Client: The target is a phosphohydrolase from Eubacteriales: MQSNEMIDQITWKMVDHDRGSAKRIQHFLKVHRFAQLIGRGEGLDAHTQLVLECAALVHDIAIGPCKAKYGRCTGTLQEQEGPAYARDLLAEFQLPQADVDRIGYLVAHHHSYDNIQGMDYQILVEADFLVNFHEDKMEKETVQETMNRIFRTETGKRLCRTMFDLDQ
The starting binder is: QDFLAFLSPETRRRIRAIIKLFRFMARRWNGLDDDDDDDDDDDDIDDEELFSRAPDRSRRRFLSMLAEELRRSQ

Predicted complex (target, then binder):
Amino acid sequence: MQSNEMIDQITWKMVDHDRGSAKRIQHFLKVHRFAQLIGRGEGLDAHTQLVLECAALVHDIAIGPCKAKYGRCTGTLQEQEGPAYARDLLAEFQLPQADVDRIGYLVAHHHSYDNIQGMDYQILVEADFLVNFHEDKMEKETVQETMNRIFRTETGKRLCRTMFDLDQ
Amino acid sequence: QDFLAFLSPETRRRIRAIIKLFRFMARRWNGLDDDDDDDDDDDDIDDEELFSRAPDRSRRRFLSMLAEELRRSQ
Repeated sequence: MQSNEMIDQITWKMVDHDRGSAKRIQHFLKVHRFAQLIGRGEGLDAHTQLVLECAALVHDIAIGPCKAKYGRCTGTLQEQEGPAYARDLLAEFQLPQADVDRIGYLVAHHHSYDNIQGMDYQILVEADFLVNFHEDKMEKETVQETMNRIFRTETGKRLCRTMFDLDQ
Repeated sequence: QDFLAFLSPETRRRIRAIIKLFRFMARRWNGLDDDDDDDDDDDDIDDEELFSRAPDRSRRRFLSMLAEELRRSQ
């Protein structure tokens, strides 16, 4: 199966998974496109690029089910339950087990910023911030400070500076 | 807030930005930012409560960022 065909199929499964939440559907579509663009701009190999794009699409997979089951979805619940939801959605795509495990790890930890390991994790975090900066109407100085402390890729920084009209 | 009055305007702006970044991170961790209720009263959760709910590693990262910024102001 071609990578873009697989990405489209995963996208549709996530759209169905988040039925009823236009906000969550728009969110993961935007995160995926930014992650895809940053990954290409950074020259990721095809394998890392695929892992990144899959993770971007499914990174919030636990929110809907956890809200239905527990009334809320905390970072602890995402760590505990997110990998299983991601594994179940991805089961039909015949991905190597190591890739499914890595995607599950990214789902569990994508909102943790204190020990980012690997370009897939770094780019997912940057893409997610780019979307959240706008959706949460973050002030320009906070965007600048977040970029300075958390962003590491030149492509992600270029997007951030351009989107939010930063001088640095 | 009285502590901030002793700092330069530039340092105060950076510290406020760091605090807002931490509020964002902590709100996401607690599941407070994920729905259509943009005008929800959840925006009124005070900083002390939000800080106490964050994981230990996130609190340590935040305090480290503040300490570094304060050292740069000397």

Consultant: All structures and outcomes here are computed predictions, not assay measurements.

Client: Briefly: A to K at position 17, D to H at 36 and R to G at 57, and binding?

Consultant: They greatly impair predicted binding. The binder's A17 originally sits against the target's E141, T142 and E145, D36 grazes target K23, and R57 forms salt bridges with target E79 and D114. The variant has no reliable pose to explain the drop, so the starting binder remains the working design.

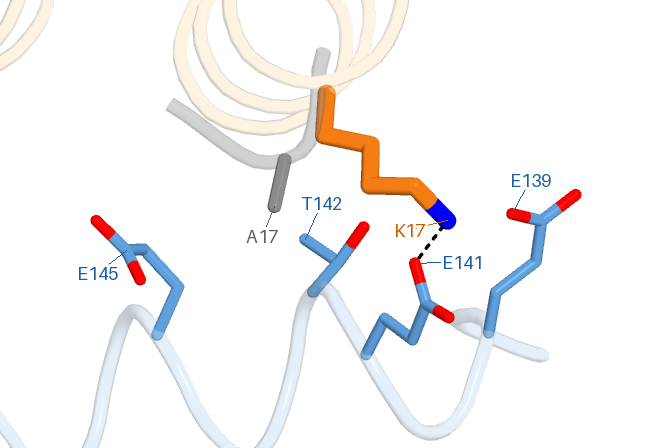
A to K at position 17 with target E139, E141, T142 and E145; close-ups show old side chains gray, new ones orange and target residues blue. Throughout, dashed lines are the polar contacts of just the one model drawn; a bond that most other predictions lack is treated as absent in the text.

Client: Can you tell me whether F to A at position 24, D to G at 36, D to V at 38 and R to L at 57 damage the interface?

Consultant: Yes, binding likely suffers badly. Alanine removes the ring lying against the target's F129, N132, D136 and M138, and leucine cannot keep the binder's R57 salt bridges. Again the pose is uncertain, and no single edit can be blamed.

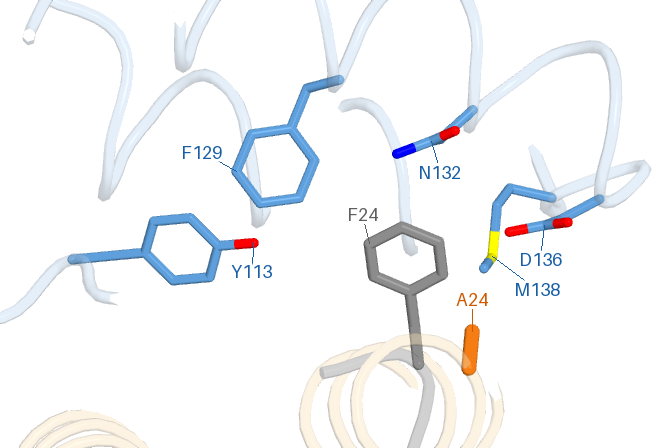
F to A at position 24, with target Y113, F129, N132, D136 and M138.

Client: Claim: M to F at position 25 with M to K at 65 makes a better binder. Agree or disagree?

Consultant: Disagree; it is predicted to bind worse. The binder's methionines rest on target Y113 and R149, respectively, and their replacements only brush them. A rigid ring may fit poorly at 25, and lysine brings positive charge toward an arginine. Neither is kept.

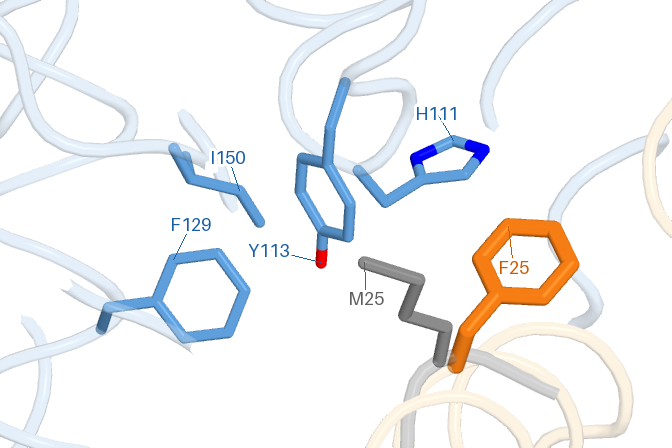
M to F at position 25, with target H111, Y113, F129 and I150.

Client: With K to S at position 20, D to R at 43 and R to H at 57, is binding stronger or weaker?

Consultant: Stronger, in the prediction, so this becomes the working design. The binder's S20 gives up a salt bridge to target E139 but stays against T142. H57 also sheds its salt bridges, resting on target S112 and D114, while position 43 has no steady contact either way. Those charge pairs appear dispensable, though the contacts don't explain the gain.

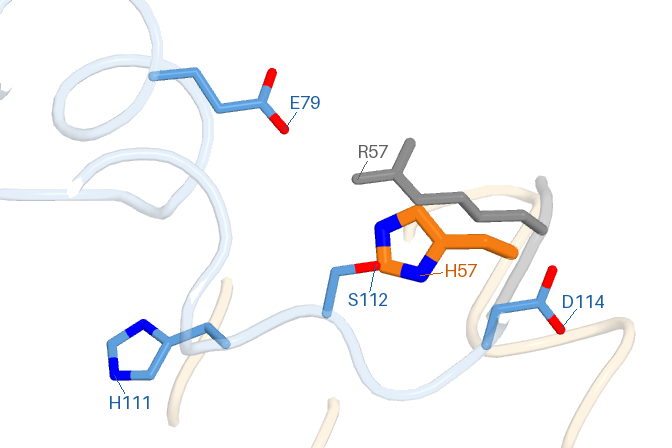
R to H at position 57, with target E79, H111, S112 and D114.

Client: Briefly: R to V at position 13, F to Y at 24 and N to F at 30, and binding?

Consultant: No real effect is predicted, and the working design stays. The binder's V13 loses a salt bridge to target E141, while Y24 gains a hydrogen bond to target N132. Position 30 still bonds to target R72 through backbone, which needs no particular side chain. Gain and loss may cancel.

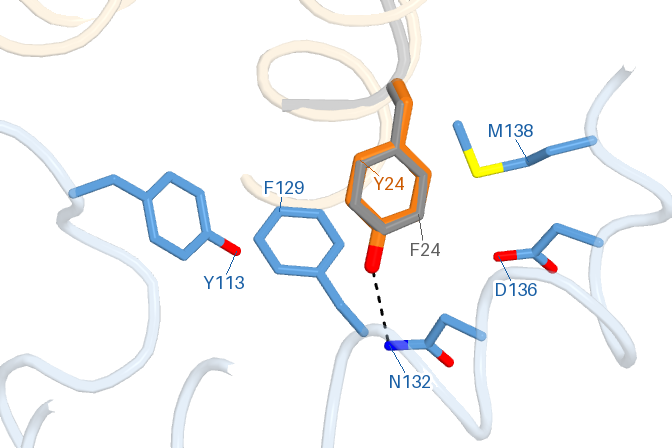
F to Y at position 24, with target Y113, F129, N132, D136 and M138.

Client: Do L to A at position 21, G to N at 31 and L to Q at 32 damage the interface?

Consultant: Yes, the expected loss is large. The binder's L21 nestles against target F129 and T146, whereas alanine hardly reaches the surface. N31 makes only glancing contact, as glycine does, and Q32 adds hydrogen bonds to target C73 and Q78. Lost hydrophobic packing plausibly outweighs them, though losing glycine's flexibility could also matter.

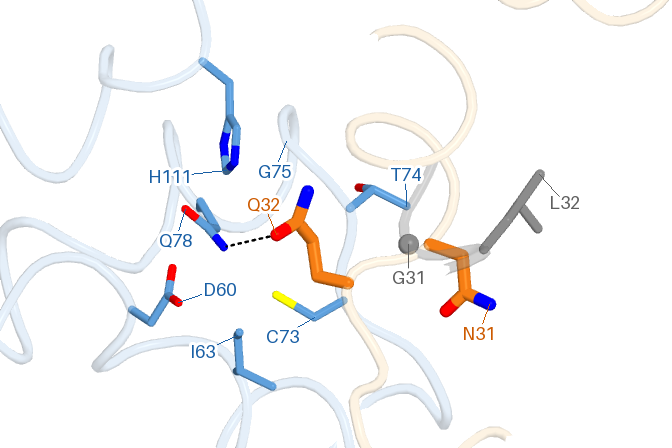
L to Q at position 32 and G to N at 31, the old binder overlaid on the new pose, with target residues including C73, T74 and Q78.

Client: Claim: N to L at position 30 with M to F at 65 beats the working design. Agree?

Consultant: Agree, it is predicted to bind better, and both edits carry forward. The binder's F65 reaches target I150 as well as R149, while L30 loses the backbone bond to target R72. The ring covering more nonpolar surface is the likelier cause, though this step doesn't isolate it.

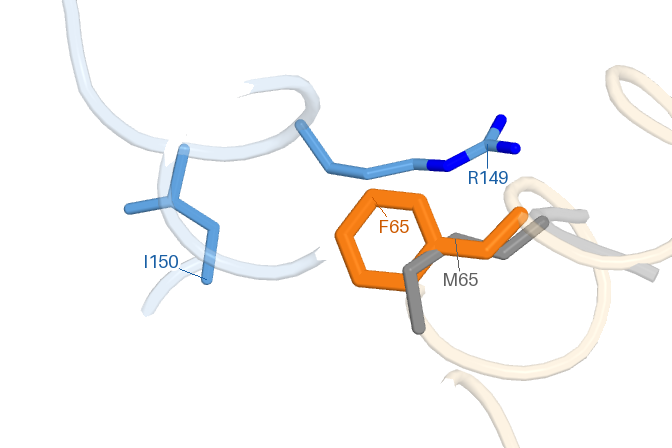
M to F at position 65, with target R149 and I150.

Client: Is the variant with R to Y at position 28, L to M at 30 and R to Y at 60 stronger or weaker?

Consultant: Weaker, as modelled, so it is set aside. The binder's R28 and R60 form salt bridges with target D128 and D114, respectively. Y28 instead meets target G75, Q78 and H111, Y60 has no lasting contact, and position 30 stays peripheral. These acidic patches may prefer positive partners.

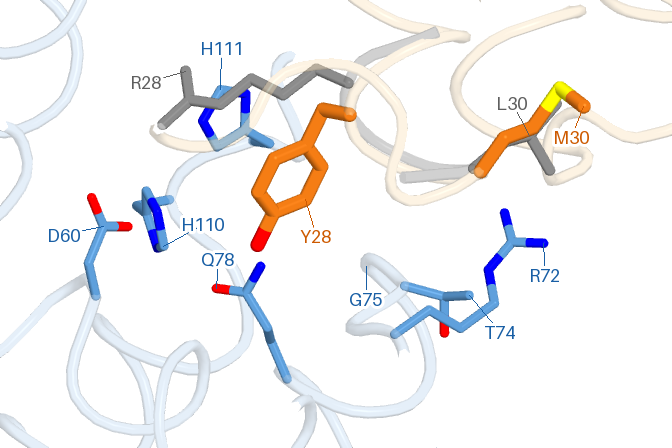
R to Y at position 28 and L to M at 30, with target residues including G75, Q78 and H111.

Client: Briefly: F to H at position 24, R to K at 28, D to P at 35 and D to V at 37, and binding?

Consultant: They improve predicted binding, giving a new working design. The binder's H24 trades packing against target F129 and N132 for a hydrogen bond to D136, and K28 moves its salt bridge from target D128 to D136. P35 and V37 touch only lightly, giving up packing on target K23 and a salt bridge to R72. Satisfying D136 may drive the gain, but the edits share the credit.

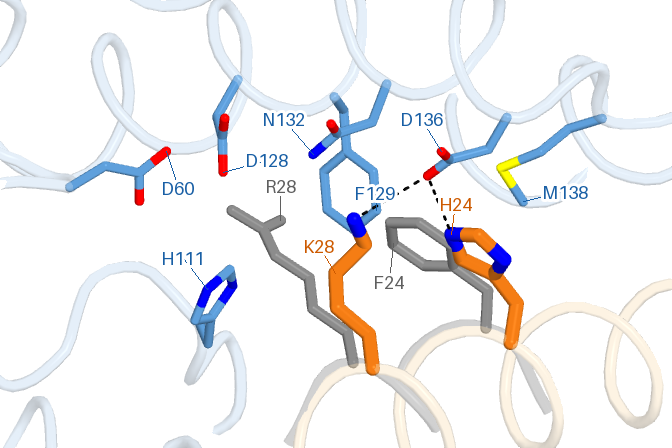
R to K at position 28 and F to H at 24, with target residues including D128, N132 and D136.

Client: Would S to R at position 20, L to Q at 30, R to E at 60 and E to I at 69 damage the interface?

Consultant: Yes, binding likely suffers severely. The binder's R20 pairs with target E139 but loses serine's hydrogen bond to T142. E60 and I69 forfeit salt bridges to target D114 and R149, and Q30's backbone bond to target R72 apparently cannot compensate.

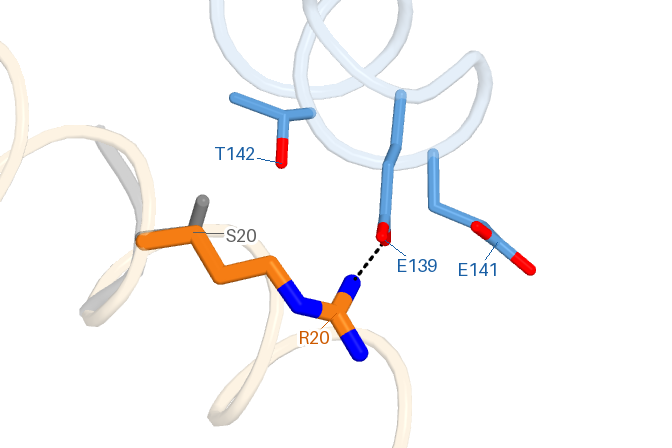
S to R at position 20, with target E139, E141 and T142.

Client: Claim: R to Q at position 59 with E to A at 69 binds better. Agree or disagree?

Consultant: Disagree; the prediction is worse. Binder position 59 has no steady contact before or after, while alanine at 69 loses the salt bridge to target R149. That suggests the glutamate is useful despite the target's like-charged E145 nearby.

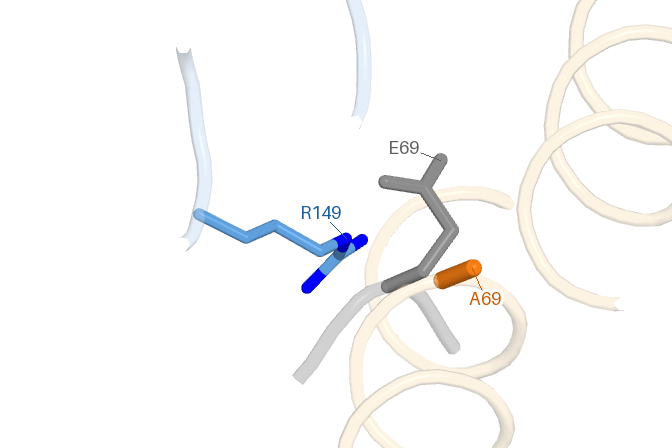
E to A at position 69, with target R149.

Client: Stronger or weaker with S to L at position 20, L to D at 32 and E to H at 69?

Consultant: Much weaker, by prediction. The binder's L20 touches target T142 but cannot hydrogen-bond to it, D32 loses a faint contact with target R72, and H69 replaces the salt bridge to target R149 with a hydrogen bond. Binder W29 also slips off target T76, so the harm may be spread out.

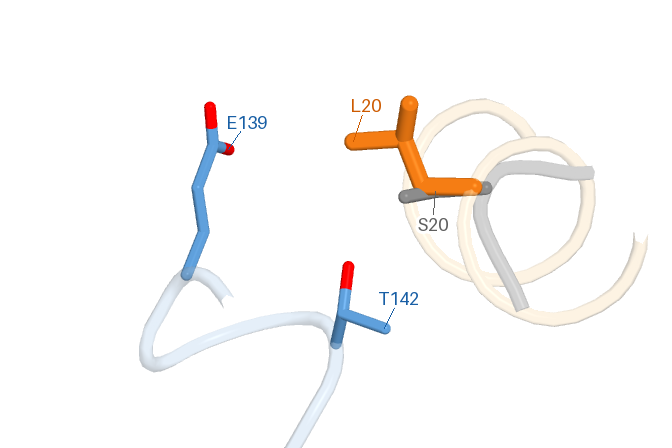
S to L at position 20, with target E139 and T142.

Client: Briefly: W to S at position 29, D to W at 42 and E to W at 69, and binding?

Consultant: They sharply impair computed binding. The binder's W29 lies across target G75, T76, E79 and H111; serine keeps only the backbone bond to G75. The new tryptophans at 42 and 69 lose salt bridges to target R72 and R149. Any of these losses could contribute.

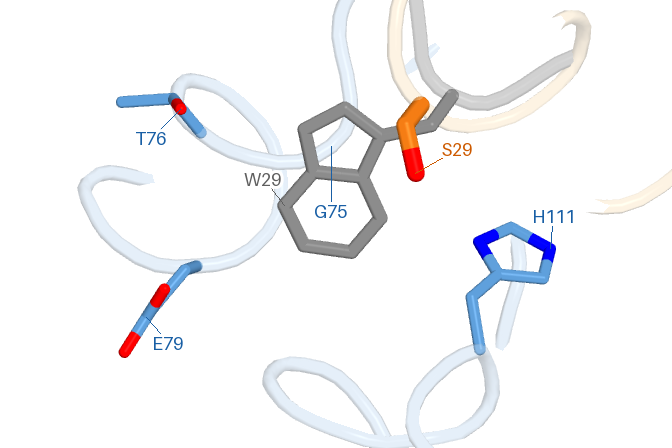
W to S at position 29, with target G75, T76, E79 and H111.

Client: Is the interface damaged by R to Y at position 14, S to Y at 20, V to Y at 37 and E to D at 69?

Consultant: Yes, binding likely suffers greatly. The binder's Y14 moves from target E145 to R149, Y37 engages target R72, and D69 keeps its salt bridge. But Y20 pushes in among target F129, F133 and M138, the pose shifts, and binder H24 loses target D136. Bulk at 20 may displace a better arrangement.

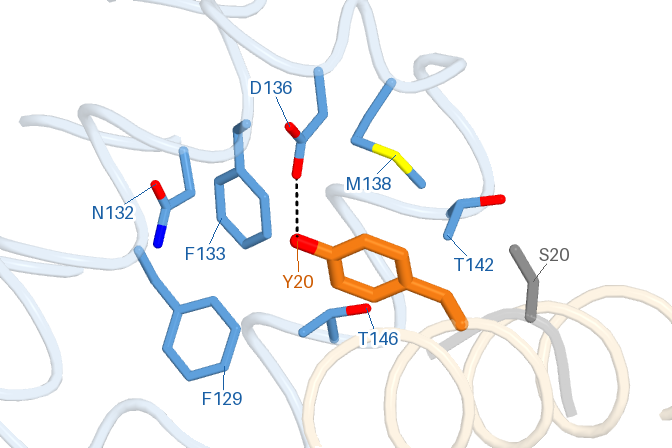
S to Y at position 20, with target residues including F129, F133, D136 and M138.

Client: Claim: P to M at position 35 with F to Y at 65 is an improvement. Agree?

Consultant: Disagree; it is expected to bind worse. Binder position 35 still just skims target K23. F65 contacts target Y113, R149 and I150, but tyrosine keeps only R149, perhaps because its hydroxyl suits that nonpolar patch poorly.

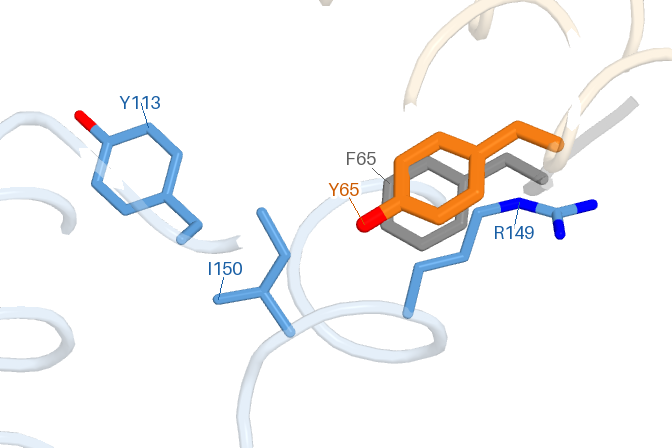
F to Y at position 65, with target Y113, R149 and I150.

Client: Stronger or weaker with W to S at position 29, V to T at 37, D to E at 42 and R to L at 61?

Consultant: Neither; it is predicted about on par, so the working design stands. The binder's S29 again keeps only its backbone bond, T37 and E42 merely graze target R72, and L61 stays against target Y113 and D114, losing a hydrogen bond but also a repulsion from R152. So W29 seems replaceable here, and its loss alone may not explain the earlier drop.

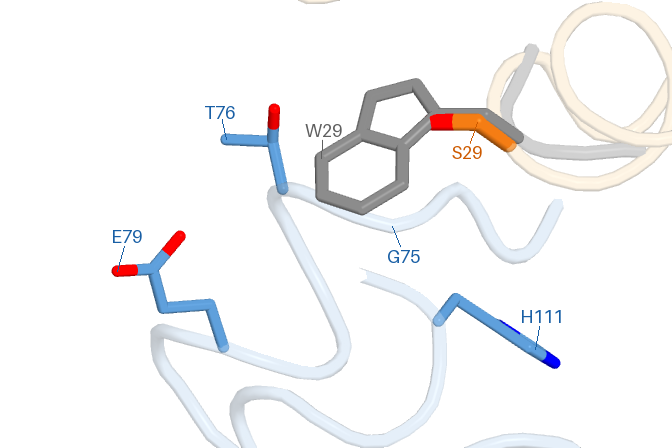
W to S at position 29, with target G75, T76, E79 and H111.

Client: Which design is best overall?

Consultant: The one from step nine, which also carries the edits of steps four and seven. It has a confidently modelled interface and is predicted to bind far better than the start: QDFLAFLSPETRRRIRAIISLFRHMARKWLGLDDPDVDDDDDRDIDDEELFSRAPDHSRRRFLSFLAEELRRSQ

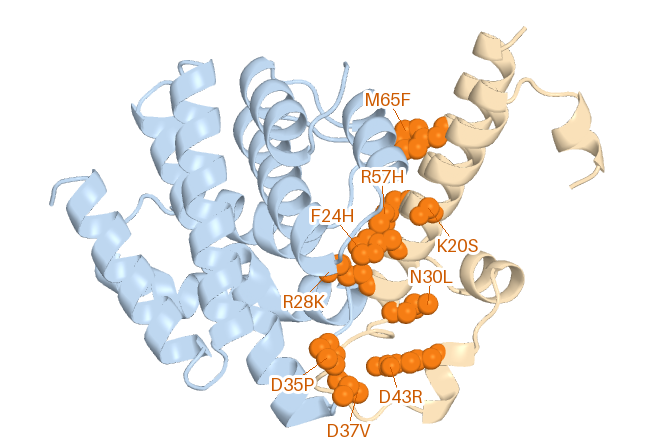
The final complex, target pale blue and binder pale orange, with side chains that differ from the start as orange spheres.

Client: What does this target want from a binder?

Consultant: The predictions favor two helices with nonpolar anchors and well-placed polar partners, though grouped edits make each preference an inference. On one binder helix, L21 and M25 cover target F129, a small S20 bonds to target T142, and H24 and positive K28 meet target D136. On the other, F65 covers target Y113, R149 and I150, H57 and positive R60 face target D114, and E69 pairs with target R149.

They disfavor large side chains at binder position 20, alanine at 21 or 24, phenylalanine at 25, lysine or tyrosine at 65, and losing the charge at 28, 60 or 69. Every variant replacing E69 fares worse, and extra contacts alone do not ensure stronger predicted binding.